Student: A phenylalanine in a loop, amid mostly helical residues, marks this site on a PIN domain-containing protein from Cyanophyceae. The binder is a nanobody.

Target: MTQYLLDTNILLRAADTSSATYSLANNVITQIVETANECVIIPQVLIEFWVVATRPLDVNGLGWIPAQATNYVNDLLDNFTLIAETPDIFPLWFQLVTIYNIKGKRTHDIRLLAVMKASNITHLLTFNPDDFIPIPNITIVHPQDFINSQ

Starting binder: QVQLVETGGGLVQPGGSLRLSCTASGFFSWLREMNWVRQAPGKGLEWLSGITPSGSSTYYVDSVKGRFTISRDNAKNTLYLQMNSLQPDDTAVYFCARLRRGGPFSLEGLDYWGQGTQVTVSS

Predicted starting complex, target first:
């Protein structure tokens, strides 16, 4: 069984019926679950999802009120395992940003990798694979590449 | 919380057909394995059929194989049971139910249930 961490952009596209990638996101999640693999979520991606989902439409949010975001997050928690954070995350993140000289907003993407290392999550599903540095034993998967490999 | 609502029950003559529907709520209702269960008058619950999220695999108890067909339309968040060649002993309340994550296709695996719809087969 392989665990796929769902990046924030996967959750956003799966929530937005007007998105050109809505169907692709939902199809990949379905296929992962059907092949005896697991989709997992973490607090960081839920927090980031909330920020973007409640942002106005005219600045690339979903325009949701908190009640709508609550319903979606509850549905995520009902369907996917929430991987808890551990004390190892900060030291791993600090090591990674130091070794790879990471600056600015990319430090948040590296935190995602640190969580994956701390919890032995081997796969990340994301529409933006180029945002992530290559890490041993971590595979970054774009939804289209997942579909093409089936 | 997920909510499941069955419709399509009714009175039918022996040899007849009915199609039951179950509408599910929630953003990811289409990710879940779904099931049909029935309870005949004075009897226990009987697991009948199950279907995977995409609909690619279906499972049946032997007594309904060939007569009942489970299907789903994920765009409508709807589960179906097509029931053909109905006999009086198919008279029961029919429930749709969701499989818990990692649960078996069986009564023990079910975490949420609909209210049920009555099917009566009699002349």
């Amino acid at each position: 069984m392989t665990q796929y961490l769902l990046d924030t952009n996967i959750l956003l596209r799966a929530a937005d019926t007007s998105s050109a990638t809505y169907s692709l996101a939902n199809n990949v999640i379905t296929q992962i679950v059907e092949t005896a693999n697991e989709c997992v979520i973490i607090p960081q991606v839920l927090i980031e999802f909330w920020v973007v989902a409640t942002r106005p439409l005219d600045v690339n949010g979903l325009g949701w009120i908190p009640a709508q975001a609550t319903n979606y997050v509850n549905d995520l928690l009902d369907n996917f395992t929430l991987i808890a954070e551990t004390p190892d995350i900060f030291p791993l993140w600090f090591q990674l940003v130091t070794i790879y000289n990471i600056k600015g907003k990319r430090t948040h993407d590296i935190r995602l990798l640190a969580v994956m290392k701390a919890s032995n999550i081997t796969h990340l599903l994301t529409f933006n694979p180029d945002d992530f540095i290559p890490i041993p034993n971590i595979t970054i998967v774009h939804p289209q590449d997942f579909i093409n490999s089936q | 919380q997920v909510q499941l609502v069955e419709t399509g029950g009714g009175l039918v003559q022996p040899g007849g057909s009915l199609r039951l529907s179950c509408t599910a709520s929630g953003f990811f209702s289409w990710l879940r394995e779904m099931n049909w269960v029935r309870q005949a008058p004075g009897k226990g619950l009987e697991w009948l059929s199950g279907i995977t999220p995409s609909g690619s695999s279906t499972y049946y108890v032997d007594s309904v194989k060939g007569r009942f067909t489970i299907s789903r339309d994920n765009a409508k968040n709807t589960l179906y049971l097509q029931m053909n060649s109905l006999q009086p002993d198919d008279t029961a309340v029919y429930f749709c139910a969701r499989l818990r994550r990692g649960g078996p296709f069986s009564l023990e695996g079910l975490d949420y249930w609909g209210q049920g719809t009555q099917v009566t087969v009699s002349s």

Tutor: That is the target's F80. Structures and binding outcomes here both come from computation, not measurement. Numbering runs sequentially along each chain, not by an antibody scheme. Each candidate is compared with the template, the best design so far.

Student: Binder R32, in CDR1, hydrogen-bonds to the target's N79 and D78 backbone. True or false: R to Q at position 32 boosts affinity.

Tutor: False; predicted affinity goes down, so the template stays. Glutamine gets no reliable placement, and may lack the reach or charge that suits the target's acidic D78.

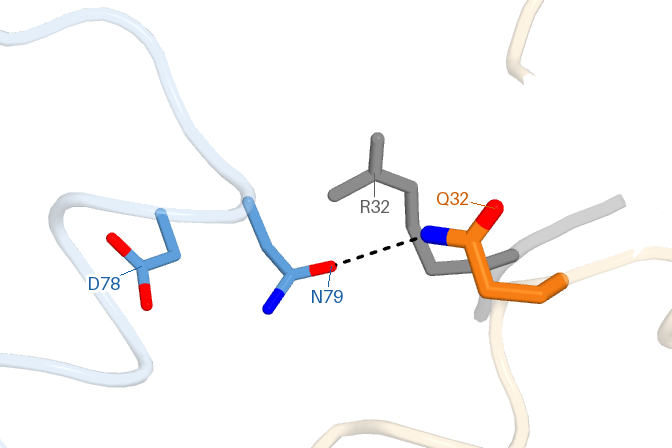
R to Q at binder position 32 near target D78 and N79, with the old side chain gray, the new orange and target residues blue. These views use one predicted model apiece and draw its polar contacts as dashes; the text follows the consensus of the predictions, so the two can differ.

Student: Binder L31, also in CDR1, rests against target I29, T30 and F80. How does L to Y at position 31 alter the interaction?

Tutor: The predicted interaction is enhanced, and this becomes the template. Tyrosine keeps target I29 and F80 and hydrogen-bonds to N26, while binder R32 gains a salt bridge to target D78. These gains probably outweigh binder F27 losing target D75 and binder F28 losing target Y72.

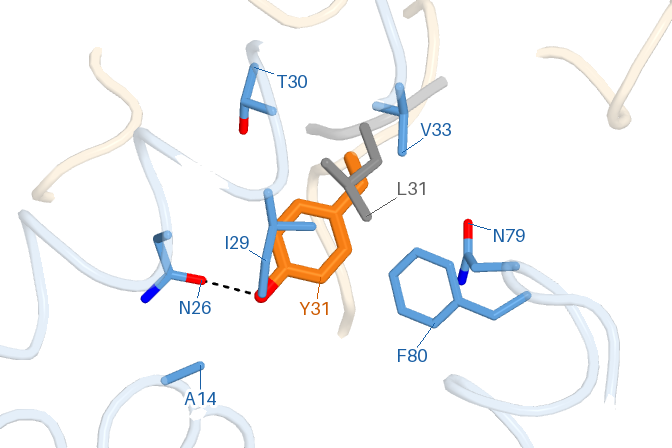
L to Y at binder position 31, with target N26, I29, T30 and F80.

Student: Imagine a candidate differing only by R to Y at position 32, replacing the arginine that holds target D78 and N79. How does its affinity compare?

Tutor: It is predicted to be far lower, so arginine stays. No dependable pose emerges; this template may rely on the salt bridge.

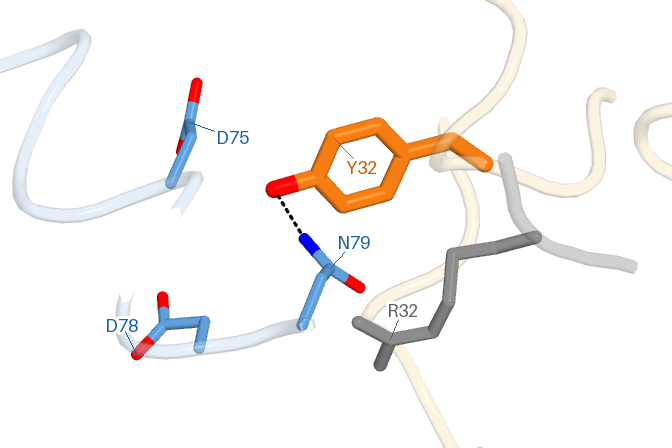
R to Y at binder position 32, with target D75, D78 and N79.

Student: Binder P53, in CDR2, leans on target E34. Is P to L at position 53 favourable or unfavourable?

Tutor: Strongly unfavourable for predicted binding, and proline remains. The docking is uncertain, so contacts offer no explanation.

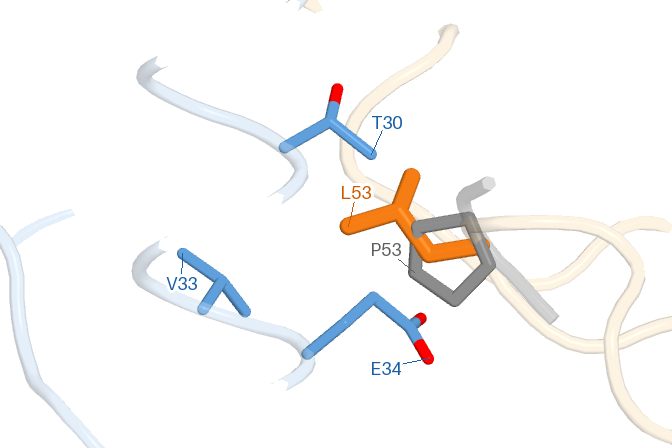
P to L at binder position 53, with target T30, V33 and E34.

Student: Briefly: R to K at position 32, the partner of target D78 and N79, and binding?

Tutor: The prediction is badly impaired, so the edit is dropped. With no trustworthy pose, I can only infer that positive charge is not enough: arginine's broad tip offers hydrogen bonds that lysine cannot match.

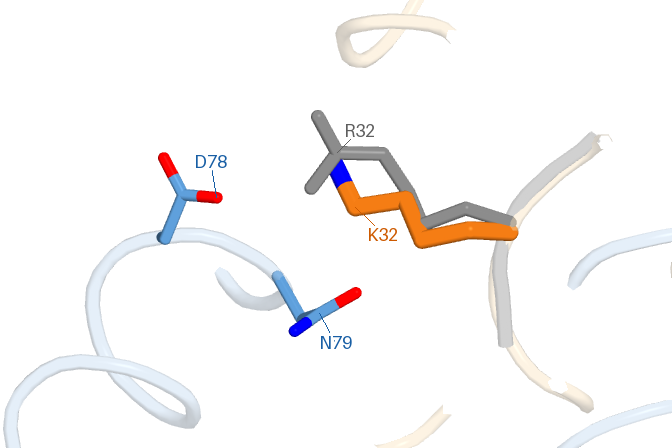
R to K at binder position 32, with target D78 and N79.

Student: Binder Y31 hydrogen-bonds to target N26 and touches I29 and F80. True or false: Y to W at position 31 boosts affinity.

Tutor: True, predicted affinity goes up, and W31 joins the template. Tryptophan keeps that bond and both neighbours, and also reaches target L76 and N79. Its larger ring likely covers this mostly nonpolar patch more fully.

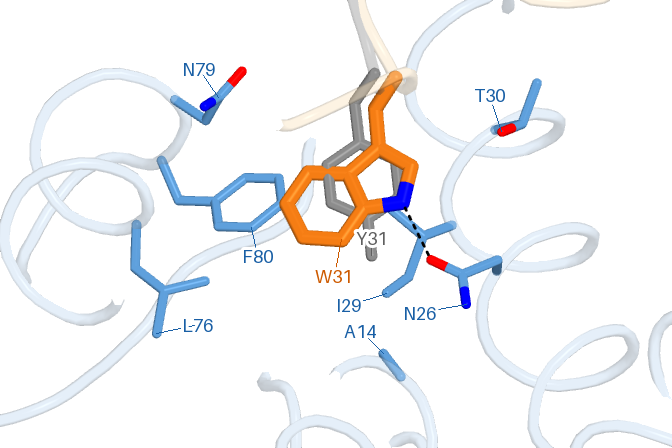
Y to W at binder position 31, with target N26, I29, L76, N79 and F80.

Student: Binder R32 still bonds to target D78 and N79. How does R to Y at position 32 alter the interaction on this template?

Tutor: The modelled interaction is greatly diminished, and the template stands. Again the binder cannot be placed with confidence, perhaps because nothing compensates for the lost salt bridge.

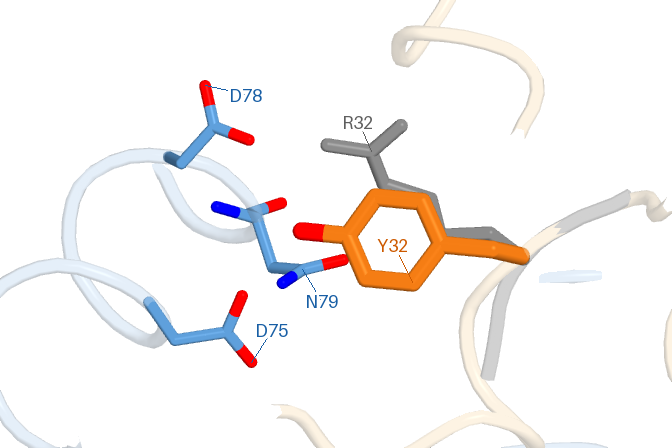
R to Y at binder position 32, laid onto the earlier design's pose, with target D75, D78 and N79.

Student: Imagine this template with only P to L at position 53, where proline still meets target E34. How does affinity compare?

Tutor: Expected affinity is much lower, so proline is kept. The pose is unresolved; possibly proline's rigidity supports CDR2 in this arrangement.

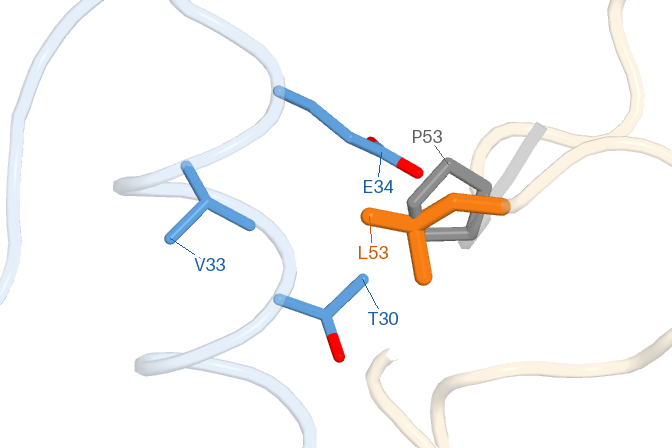
P to L at binder position 53, beside target T30, V33 and E34.

Student: Now combine W to L at position 31, R to Y at position 32, P to L at position 53 and L to A at position 99. On the target, the tryptophan contacts N26, I29, L76, N79 and F80, the arginine D78 and N79, and the proline E34. Binder L99, in CDR3, has no steady contact. Favourable or unfavourable?

Tutor: Favourable for predicted binding, and all four edits enter the template. The pose shifts. Binder L31 sits against target N79 and F80, while binder Y32 hydrogen-bonds to target D75 and N79. Binder L53 touches target T30 and E34, bonding to the latter through its own backbone. Binder A99 makes no lasting contact.

Elsewhere, binder F28 gains target A14, A15 and Y72, while binder F27 loses target Y72 and binder S29 loses its bonds to target D75. Edits that fail singly may suit the shifted pose, perhaps given room by a smaller residue 31, but no single edit can take the credit.

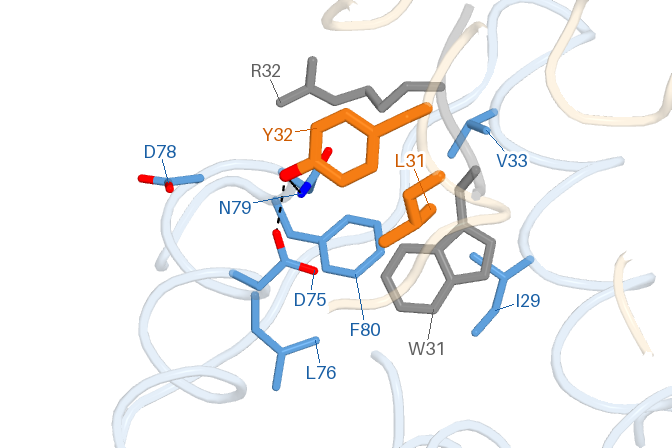
W to L at binder position 31 and R to Y at position 32, with target D75, D78, N79 and F80.

Student: Binder E108, in CDR3, has no stable contact with the target. Briefly: E to G at position 108 and binding?

Tutor: Essentially no predicted effect, and the template keeps glutamate. Glycine makes no steady contact either, which is probably why.

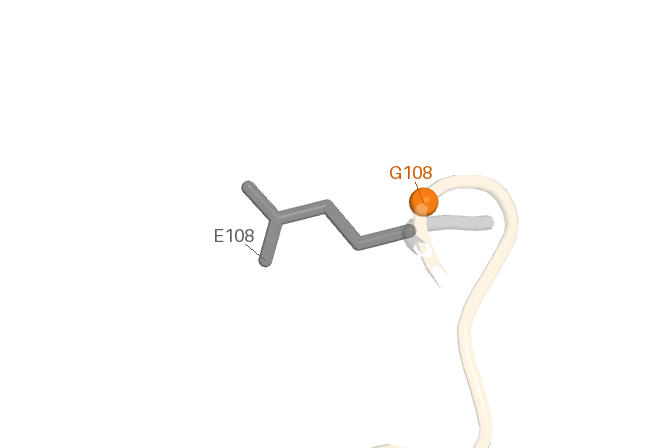
E to G at binder position 108, with no target residue close enough to draw.

Student: Take G to L at position 26, F to T at position 28, S to V at position 56 and R to Y at position 101. In CDR1, the glycine grazes target N71 and Y72, and the phenylalanine contacts target A14, A15, Y72, D75 and L76. The CDR2 serine brushes target E34; the CDR3 arginine touches target V33 and bonds to N79. True or false: these edits boost affinity.

Tutor: False; computed affinity falls sharply, and none is kept. Binder T28 bonds to target D75 but loses A14, A15 and L76. Binder Y101 trades the target's N79 for its V33 backbone and E34, and binder Y32 swaps target N79 for D78. Binder L26 and V56 make little or no contact. Lost nonpolar packing and lost bonds to target N79 are plausible causes, though they cannot be separated.

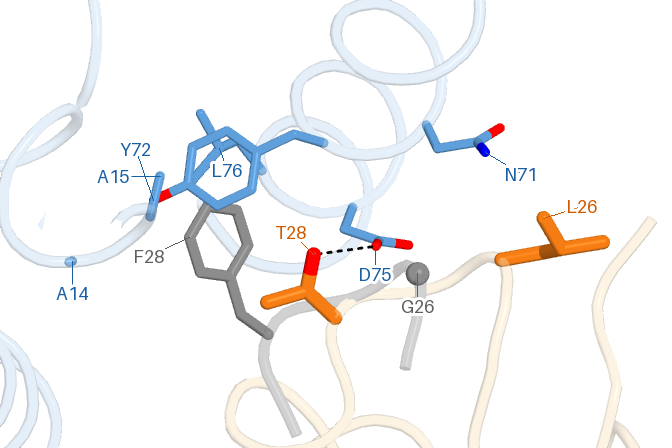
F to T at binder position 28 and G to L at position 26, with target A14, A15, N71, Y72, D75 and L76.

Student: Binder Y32 hydrogen-bonds to target D75 and N79. How does Y to K at position 32 alter the interaction?

Tutor: It is predicted to be much diminished, so tyrosine stays. No convincing pose appears. Despite the nearby acids, a flexible positive side chain seems a poor substitute for the ring and its hydroxyl.

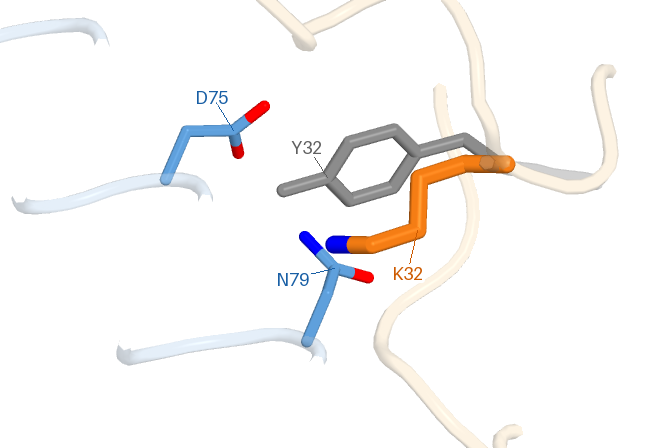
Y to K at binder position 32, laid onto the earlier design's pose, with target D75 and N79.

Student: Binder L31 lies against target N79 and F80. Imagine only L to Y at position 31 on this template. How does affinity compare?

Tutor: Far lower in the prediction, so leucine remains. Tyrosine leaves those residues for target N26, and binder W30 loses its hydrogen bond to target Y22. The same edit helps the starting design, which suggests that the shifted pose no longer accommodates a ring here.

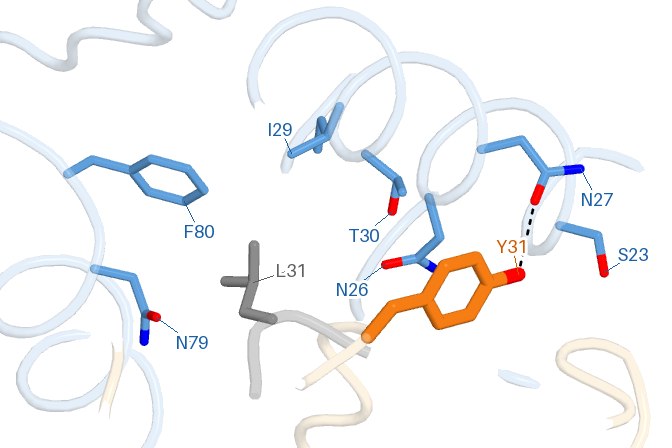
L to Y at binder position 31, with target N26, I29, N79 and F80.

Student: Consider F to L at position 27, L to Y at position 53, S to T at position 54 and R to N at position 101. On the target, the phenylalanine touches D75, the leucine T30 and E34, the serine E34, and the arginine V33 and N79. Favourable or unfavourable?

Tutor: Very unfavourable for modelled binding, and the template is unchanged. The placement is too uncertain to read contacts. Disturbing the hold on target E34 and N79 together may be responsible.

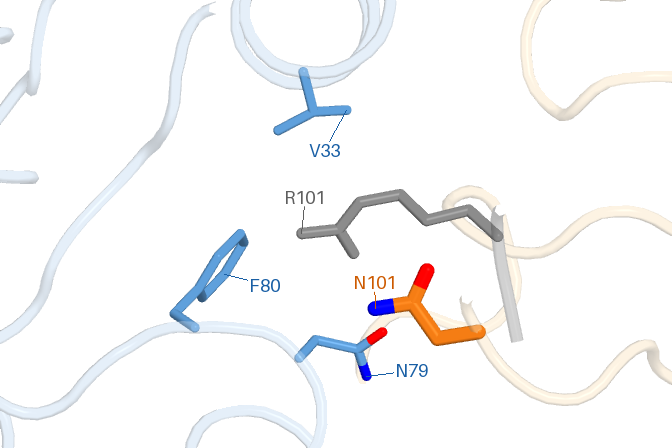
R to N at binder position 101, laid onto the earlier design's pose, with target V33, N79 and F80.

Student: Within CDR1, take G to V at position 26, F to R at position 28, W to L at position 30 and Y to V at position 32. On the target, the glycine skims N71 and Y72, the phenylalanine covers the patch around A14 and L76, the tryptophan meets A14, Y22, N26 and I29, and the tyrosine bonds to D75 and N79. Briefly: these edits and binding?

Tutor: They severely impair predicted binding and are discarded. No clear pose results. Removing three aromatic rings likely strips away much of the packing, though no edit can be blamed alone.

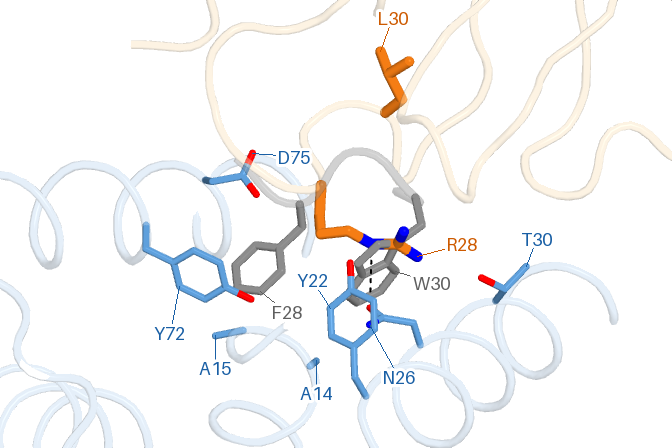
F to R at binder position 28 and W to L at position 30, with target A14, A15, Y22, N26, Y72 and D75.

Student: Which design is best overall?

Tutor: The current template, predicted to bind far better than the start. It carries R to Y at position 32, P to L at position 53 and L to A at position 99, with position 31 back at leucine.

Final binder: QVQLVETGGGLVQPGGSLRLSCTASGFFSWLYEMNWVRQAPGKGLEWLSGITLSGSSTYYVDSVKGRFTISRDNAKNTLYLQMNSLQPDDTAVYFCARARRGGPFSLEGLDYWGQGTQVTVSS

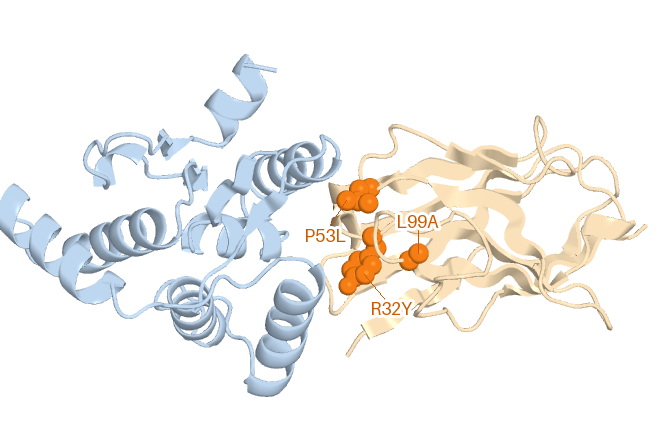
The whole final complex, target pale blue and binder pale orange, with side chains that differ from the start as orange spheres.

Student: What does this target want from a binder?

Tutor: The predictions favor an aromatic CDR1: F28 and W30 over the surface around target A14, Y32 bonding to target D75 and N79, and a compact, nonpolar L31 against target F80. In CDR2, they favor nonpolar L53 and small, polar S54 at target E34. In CDR3, the long arginines R100 and R101 reach the target backbone at D78 and N79. Support for binder positions 28, 30, 54 and 101 comes from contacts and grouped edits, and for 100 from contacts alone.

In this pose, the predictions argue against lysine at binder position 32, tyrosine at 31 and stripping the rings from CDR1. They favor judging edits together, since binder Y32 and L53 each fail alone yet belong to the best combination.